Q: The target is an ANTAR domain-containing protein from Nocardia, possibly one domain of it: MTVTSSPLRDILRRAHAINLAHILGNEDEVTALLVALHDRHGLDGVATAMRVIEVFDRVAAQADGMDPNDVTFAVVAS

The starting nanobody, numbered sequentially along its chain, is: QVQLVESGGGLVQPGRSLRLSCAASGYTFDFFSMAWYRQAPGKQRELVASIFNFGLTFYADSVKGRFTISRDNGKNTVYLQMNSLKPEDTAVYYCNVFSRDYWGQGTQVTVSS

Structure prediction before any mutation:
Amino acid sequence: MTVTSSPLRDILRRAHAINLAHILGNEDEVTALLVALHDRHGLDGVATAMRVIEVFDRVAAQADGMDPNDVTFAVVAS
Amino acid sequence: QVQLVESGGGLVQPGRSLRLSCAASGYTFDFFSMAWYRQAPGKQRELVASIFNFGLTFYADSVKGRFTISRDNGKNTVYLQMNSLKPEDTAVYYCNVFSRDYWGQGTQVTVSS
């Protein structure tokens, strides 16, 4: 069992922050957060965070009555 | 529908270079981040490099400084320039819409004397 400072828990917190910055249209913050995530957890951490954000997007789409396959985060980072 | 077609693989000697291309269609390429993965025989598929739609790039430690990912949004194409190739780079290389389940068929890279 992982200790109190789980890498996955930290990746989840960072994924949430990245998604929030994206929703707010703060592209510089998205970039800064992705770089920080990569520095801490490597490329696998970046990939994990993006999968987590995709899950949140799919759940949010269902709550709004949308098809979850019609939403995407990585594209809308623009 | 989404199609990804890799090319540029081959057999090369250690120390040489290859440039992989991935032609994408069936979606708005400019909006998506892209990645290259590789899979050697008997090993799990591993992420090699990623490029975000806004230009940010990341690399696996094993290829950093030797490989360069790039994209040409005008040609709907992502590239992987592979320099200073080593036998351990031998794998099938796959293009991927980053963090999505859209994959190409792969292109074989073999680095051997």
């Amino acid at each position: 069992m992982t200790v109190t400072s789980s890498p996955l828990r930290d990746i989840l917190r960072r994924a949430h922050a990245i998604n929030l910055a994206h929703i707010l249209g703060n592209e510089d913050e998205v970039t800064a957060l992705l770089v920080a995530l990569h520095d801490r957890h490597g490329l696998d951490g970046v990939a994990t965070a993006m999968r987590v954000i995709e899950v949140f997007d799919r759940v949010a789409a269902q709550a709004d009555g949308m098809d979850p396959n019609d939403v995407t985060f990585a594209v809308v980072a623009s | 529908q989404v199609q990804l077609v890799e090319s540029g693989g081959g057999l090369v000697q250690p120390g040489r270079s290859l440039r992989l291309s991935c032609a994408a269609s069936g979606y708005t390429f400019d909006f998506f981040s892209m990645a290259w993965y590789r899979q050697a025989p008997g090993k799990q598929r591993e992420l090699v490099a990623s490029i975000f739609n806004f230009g940010l790039t990341f690399y696996a430690d094993s290829v950093k400084g030797r490989f360069t990912i790039s994209r040409d949004n005008g040609k709907n194409t992502v590239y992987l320039q592979m320099n200073s190739l080593k036998p351990e780079d031998t794998a099938v290389y796959y293009c991927n819409v980053f963090s999505r389940d859209y994959w190409g068929q792969g292109t074989q890279v073999t680095v051997s004397s």

A: All structures and outcomes here are computed, and none has been tested by experiment.

Q: Would phenylalanine in place of the binder's Arg100 make it better?

A: Probably, yes. The starting nanobody has no reliable placement on the target, but this design does, with Phe100 in CDR3 resting against the target's Arg58. An aromatic ring can lie along an arginine, whereas a second positive charge might be repelled. This becomes the parent sequence.

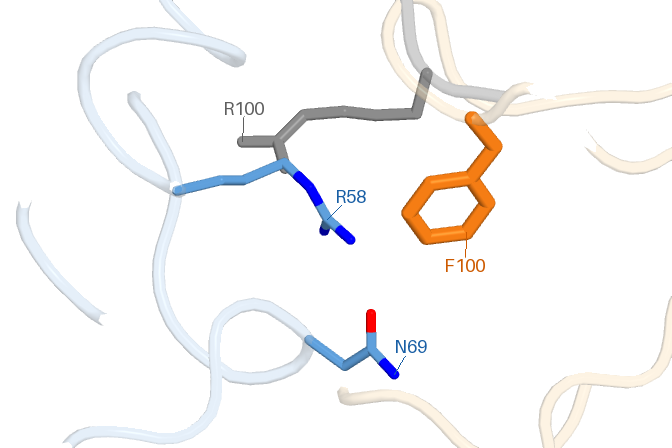
Phenylalanine (orange) in place of Arg100 (gray, overlaid on the new pose), with the target's Arg58 and Asn69 in blue. Only one of the repeated predictions is pictured each time, with dashes for its possible hydrogen bonds; the text goes by what most predictions agree on, which may be fewer bonds.

Q: How is the thermodynamic favourability of binding affected by leucine in place of Phe31 and glycine in place of Ser50?

A: It is predicted to fall sharply. In the parent, Phe31 only grazes the target's Val75, and Ser50 its Leu43. Such light contacts don't explain why the design loses its defined position.

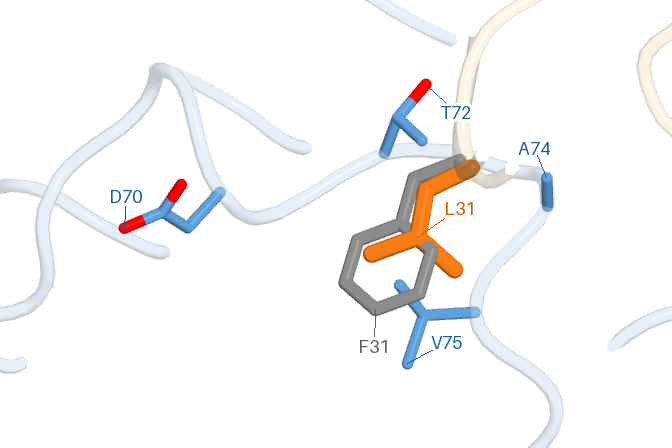
Leucine in place of Phe31, overlaid on the parent's pose near the target's Asp70, Thr72, Ala74 and Val75.

Q: Briefly: methionine in place of Phe98, and binding?

A: The prediction is that it impairs it badly. Phe98 in CDR3 lies against the target's Ala47 and Met50, and with methionine the binder no longer docks convincingly. In this parent, a flexible chain may brace that patch less well than a rigid ring.

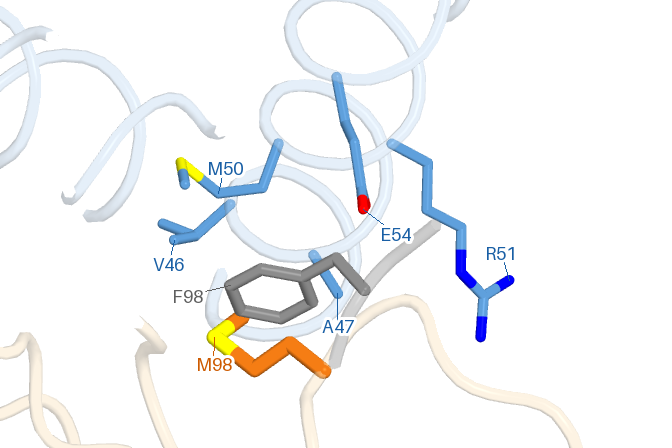
Methionine in place of Phe98, with the target's Val46, Ala47 and Met50.

Q: What does aspartate in place of Thr28 do to binding strength?

A: Predicted strength drops steeply. Thr28 in CDR1 just brushes the target's Asn69, and the design's placement becomes uncertain. The added negative charge might clash with the target's nearby Asp70, though the contacts don't establish that.

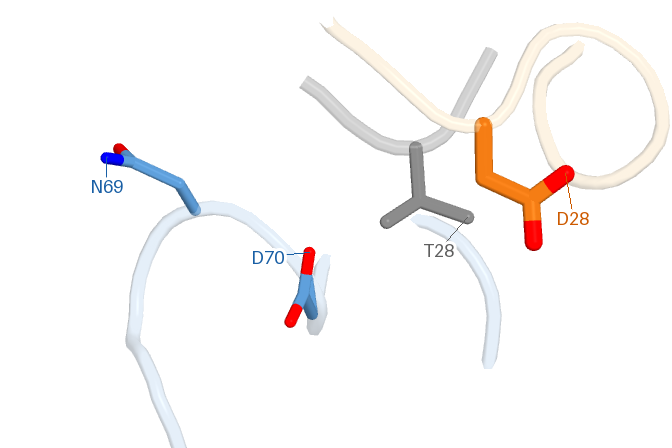
Aspartate in place of Thr28, with the target's Asn69 and Asp70.

Q: Does the design with histidine in place of Ser99 show enhanced affinity over the parent sequence?

A: No, predicted affinity is much diminished. Ser99 sits against the target's Glu54 and hydrogen-bonds to it through both side chain and backbone. With histidine, no dependable arrangement emerges, perhaps because the ring is too bulky for that close fit.

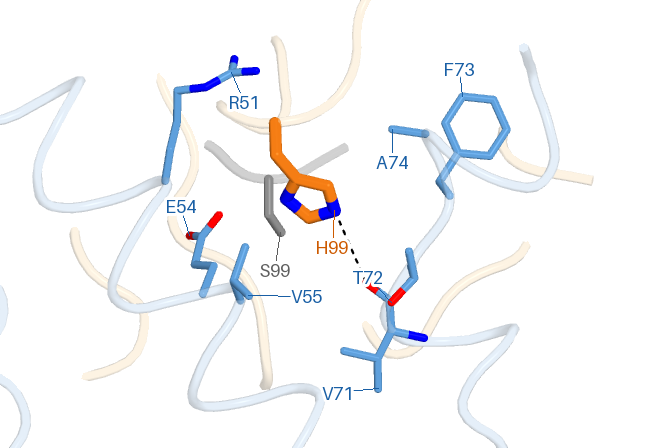
Histidine in place of Ser99, with the target's Arg51, Glu54 and Phe73.

Q: Would tryptophan in place of Tyr27 and threonine in place of Phe52 make the binder better?

A: Probably not; it looks far worse. Tyr27 leans on the target's Asn69, while Phe52 in CDR2 covers its Leu34, Val46 and Met50. The design finds no settled position. Threonine seems too small and polar for that greasy patch, but either swap could be responsible.

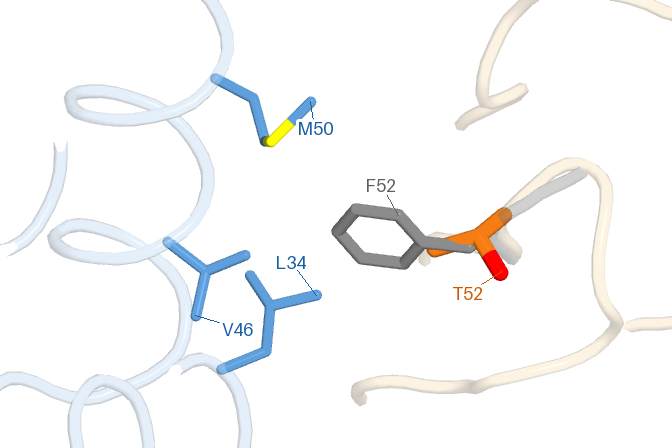
Threonine in place of Phe52, overlaid on the parent's pose by the target's Leu34, Val46 and Met50.

Q: How does binding respond to serine in place of Tyr27, alanine in place of Thr28, isoleucine in place of Phe52 and tyrosine in place of Phe58?

A: Its computed favourability goes down a long way, and the docking becomes unreliable. Both CDR1 residues that meet the target's Asn69 shrink, and position 52 loses its ring. The binder's Phe58, which lies on the target's Leu34, Val35, His38 and Val46, gains a hydroxyl that may be costly to bury.

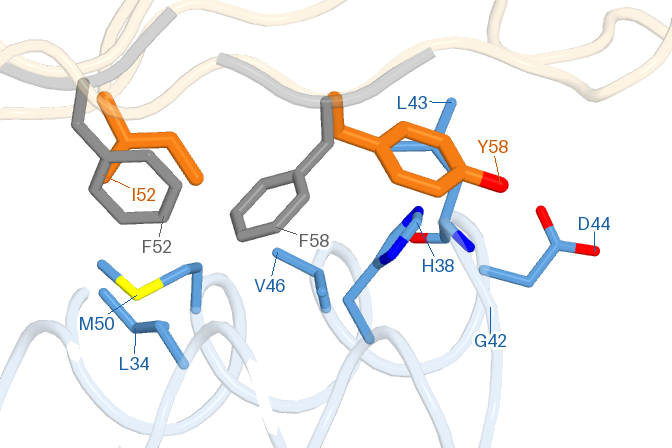
Tyrosine in place of Phe58 and isoleucine in place of Phe52, overlaid on the parent's pose by the target's Leu34, His38, Val46 and Met50.

Q: Briefly: arginine in place of Tyr27, tyrosine in place of Phe32, histidine in place of Phe58 and histidine in place of Ser99?

A: Together they severely impair predicted binding, leaving no clear placement. His99 is already harmful alone, so the other swaps are hard to judge. Phe32 only skims the target's Thr72, while His58 would bring polarity to a largely hydrophobic patch.

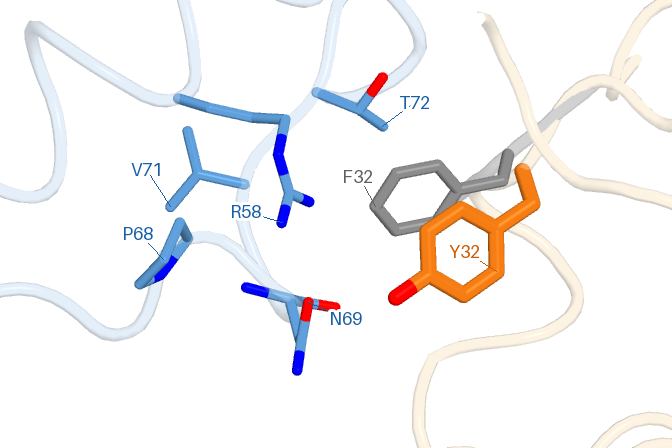
Tyrosine in place of Phe32, overlaid on the parent's pose near the target's Asn69, Val71 and Thr72.

Q: What is the impact of proline in place of Phe52, serine in place of Phe54, tyrosine in place of Phe58 and threonine in place of Ser99?

A: Modelled binding strength decreases greatly, with no trustworthy docking. All three CDR2 phenylalanines touch the target's Leu34, and Phe54 also reaches its Val30, so much hydrophobic cover is probably lost. Threonine keeps a hydroxyl for the target's Glu54, but its own effect is hidden.

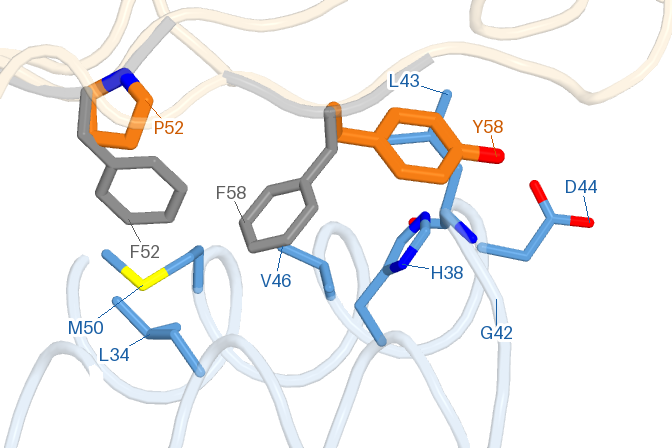
Tyrosine in place of Phe58 and proline in place of Phe52, overlaid on the parent's pose by the target's Leu34, His38, Val46 and Met50.

Q: Is affinity enhanced by asparagine in place of Phe32, isoleucine in place of Met34, leucine in place of Phe58 and methionine in place of Phe98?

A: Yes, it is predicted to be greatly enhanced, and this becomes the parent sequence. The binder shifts, and its unchanged Phe31 now nestles against the target's Ile18, His22 and Val30. Leu58 meets the target's His38, Leu43 and Val46, and Met98 adds Val46 to the Ala47 and Met50 contacts. Asn32 and Ile34 lightly touch the target's Met50 and Val75, respectively.

No single swap can take the credit. Met98 is harmful alone in the earlier parent, so its effect evidently depends on its surroundings.

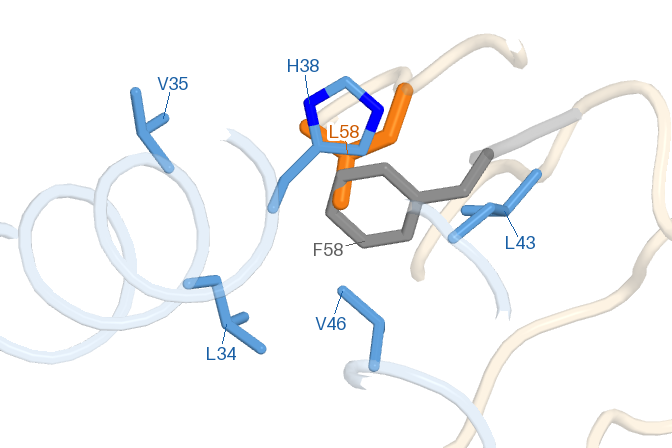
Leucine in place of Phe58, with the target's His38, Leu43 and Val46.

Q: Would proline in place of Phe31 and leucine in place of Phe54 make the binder better?

A: Probably not; it looks much worse. Phe31 now spans the target's Ile18, His22, Val30, Met50 and Ile53, and Phe54 covers its Val30 and Leu34. Proline probably cannot fill that space and may bend CDR1. With both rings gone, the binder has no firm position.

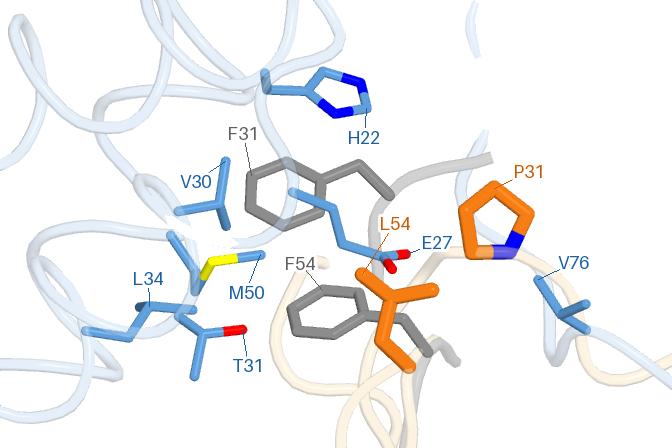
Proline in place of Phe31 and leucine in place of Phe54, overlaid on the parent's pose by the target's His22, Val30, Leu34 and Met50.

Q: How is the favourability of binding affected by valine in place of Thr28, tyrosine in place of Phe54, tryptophan in place of Leu58 and alanine in place of Val97?

A: It is expected to go down heavily, and the placement turns doubtful. Tryptophan may crowd the spot leucine fits, tyrosine adds a hydroxyl near the target's Val30 and Leu34, and alanine may fall short of its Phe73, which Val97 touches. Thr28 has only glancing contacts.

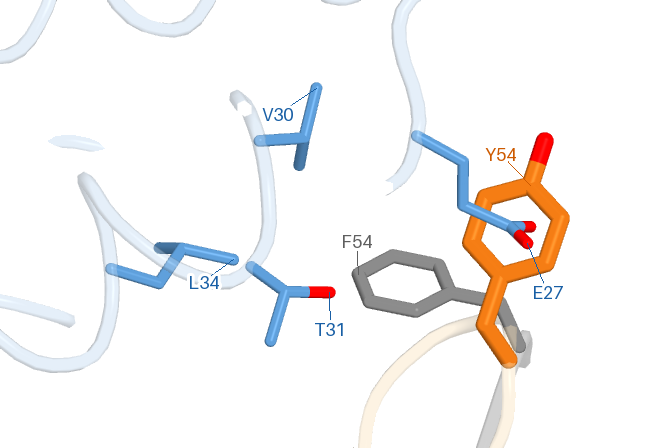
Tyrosine in place of Phe54, overlaid on the parent's pose by the target's Glu27, Val30, Thr31 and Leu34.

Q: Briefly: arginine back in place of Phe100, and binding?

A: Essentially no predicted effect, so the parent stays. Since the shift, Phe100 has no lasting target contact. Arginine forms a salt bridge with the target's Glu54 and Ser99 gains its Met50, but Phe31 loses its Ile18. These changes may cancel.

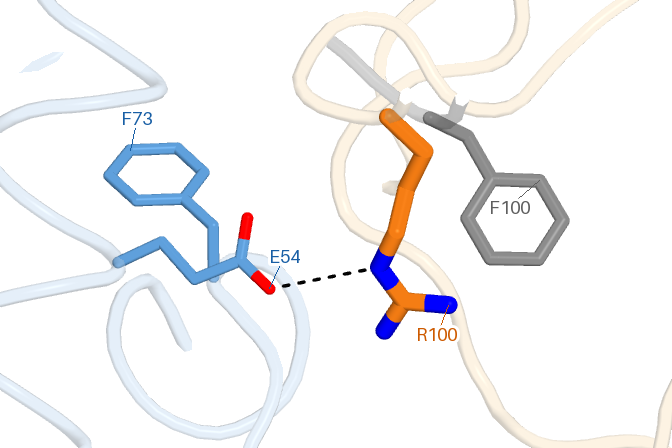
Arginine in place of Phe100, with the target's Glu54 and Phe73.

Q: What do alanine in place of Ser33 and arginine in place of Phe100 do to binding strength?

A: Predicted strength increases, and this becomes the parent sequence. Arg100 both lies against the target's Glu54 and forms the salt bridge. Ser99 gains the target's Met50, while Met98 loses it and Leu56 loses the target's Thr31. Since arginine alone is neutral, Ala33 seems to make the difference. Neither serine nor alanine steadily touches the target there, so it may act by shaping the binder.

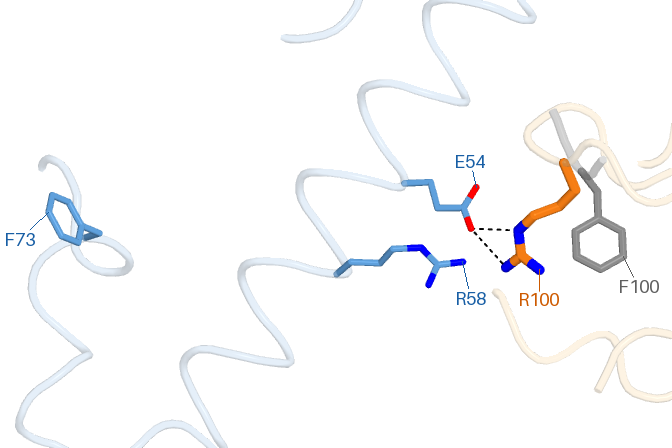
Arginine in place of Phe100, with the target's Glu54, Arg58 and Phe73.

Q: Does the design with tyrosine in place of Phe31, methionine in place of Phe52, histidine in place of Tyr59 and glutamine in place of Arg100 show enhanced affinity?

A: No, computed affinity is greatly diminished. Tyr31 keeps only the target's His22 and Ile53, and Met52 only its Leu34. Uncharged Gln100 gives up the Glu54 salt bridge, and the binder's Asp101 loses its own with the target's Arg51. His59 preserves the hydrogen bond to the target's His38, as suits a backbone interaction.

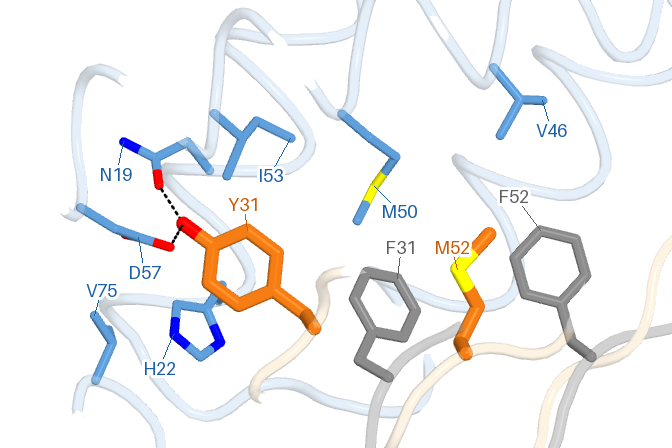
Tyrosine in place of Phe31 and methionine in place of Phe52, with the target's His22, Val46, Met50 and Ile53.

Q: Would leucine in place of both Phe29 and Phe31, methionine in place of Phe52 and isoleucine in place of Leu58 make the binder better?

A: Probably not; it looks far worse. The binder sits differently, with Leu31 making no lasting contact, Met52 moving to the target's His22, and Ile58 to its Glu27 and Val30. Position 29 stays off the target. Hydrophobicity alone seems insufficient without the matching shapes.

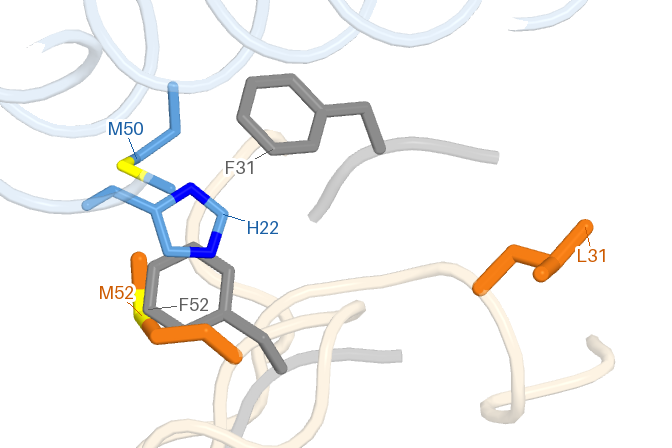
Leucine in place of Phe31 and methionine in place of Phe52, with the old binder overlaid on the new pose by the target's His22 and Met50.

Q: How does binding respond to phenylalanine in place of Asn32 and glycine in place of Ser99?

A: Its predicted favourability goes down markedly. Phe32 reaches the target's His22, Met50 and Phe73, but Phe31 loses Ile18, His22 and Val30, suggesting that the new ring displaces its neighbour. Glycine drops the hydrogen bond to the target's Glu54. New contacts from the binder's Leu47 and Met98 don't compensate.

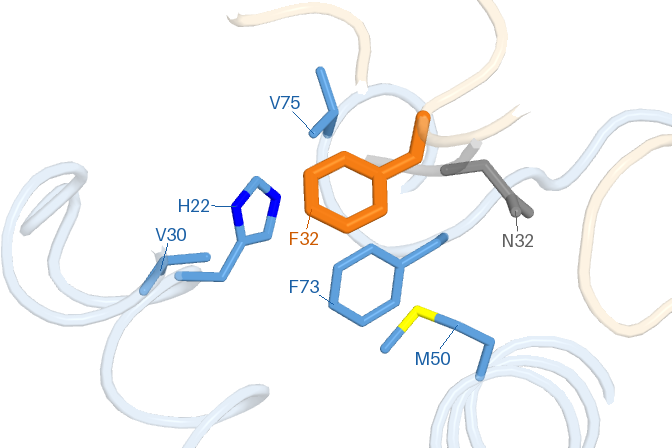
Phenylalanine in place of Asn32, with the old binder overlaid on the new pose by the target's His22, Met50 and Phe73.

Q: Briefly: leucine in place of Phe31, tyrosine in place of Phe52, methionine in place of Phe54 and phenylalanine in place of Leu56?

A: They strongly impair modelled binding, and no credible docking remains. The swaps reshape four side chains covering the hydrophobic surface around the target's Val30, Leu34 and Met50, probably spoiling the fit.

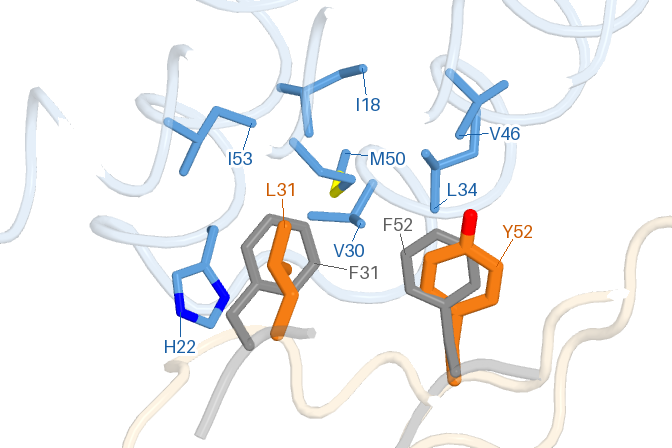
Leucine in place of Phe31 and tyrosine in place of Phe52, with the target's Ile18, Val30, Leu34 and Met50.

Q: Which design comes out best, and what does this target want?

A: The best carries Asn32, Ala33, Ile34, Leu58 and Met98, with Arg100 restored. It is predicted to bind far better than the start, with moderate confidence in its interface: QVQLVESGGGLVQPGRSLRLSCAASGYTFDFNAIAWYRQAPGKQRELVASIFNFGLTLYADSVKGRFTISRDNGKNTVYLQMNSLKPEDTAVYYCNVMSRDYWGQGTQVTVSS

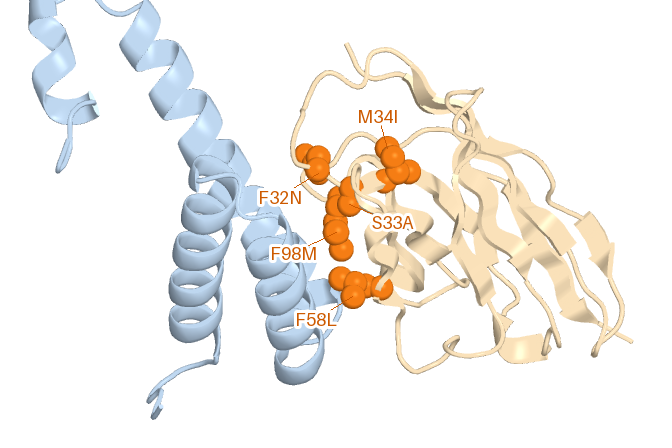
The final complex, with the target pale blue, the binder pale orange and side chains that differ from the start as orange spheres.

The predictions favor hydrophobic cover of the target's helices. The binder's Phe31 lies among Ile18, His22, Val30, Met50 and Ile53, while Phe52, Phe54 and Leu56 gather around the target's Leu34. The binder's Leu47, Leu58 and Met98 converge on the target's Leu43.

At the polar edge, they favor a small hydrogen-bonding Ser99 and a positive Arg100 facing the target's Glu54, a negative Asp101 facing its Arg51, and the backbone of Tyr59 bonding to its His38.

They favor keeping positions 32 and 33 small, and disfavor replacing Ser99 or the phenylalanines at 31, 52 and 54, even with similar residues. Most of that evidence comes from combined swaps, so the pattern is firmer than any single position.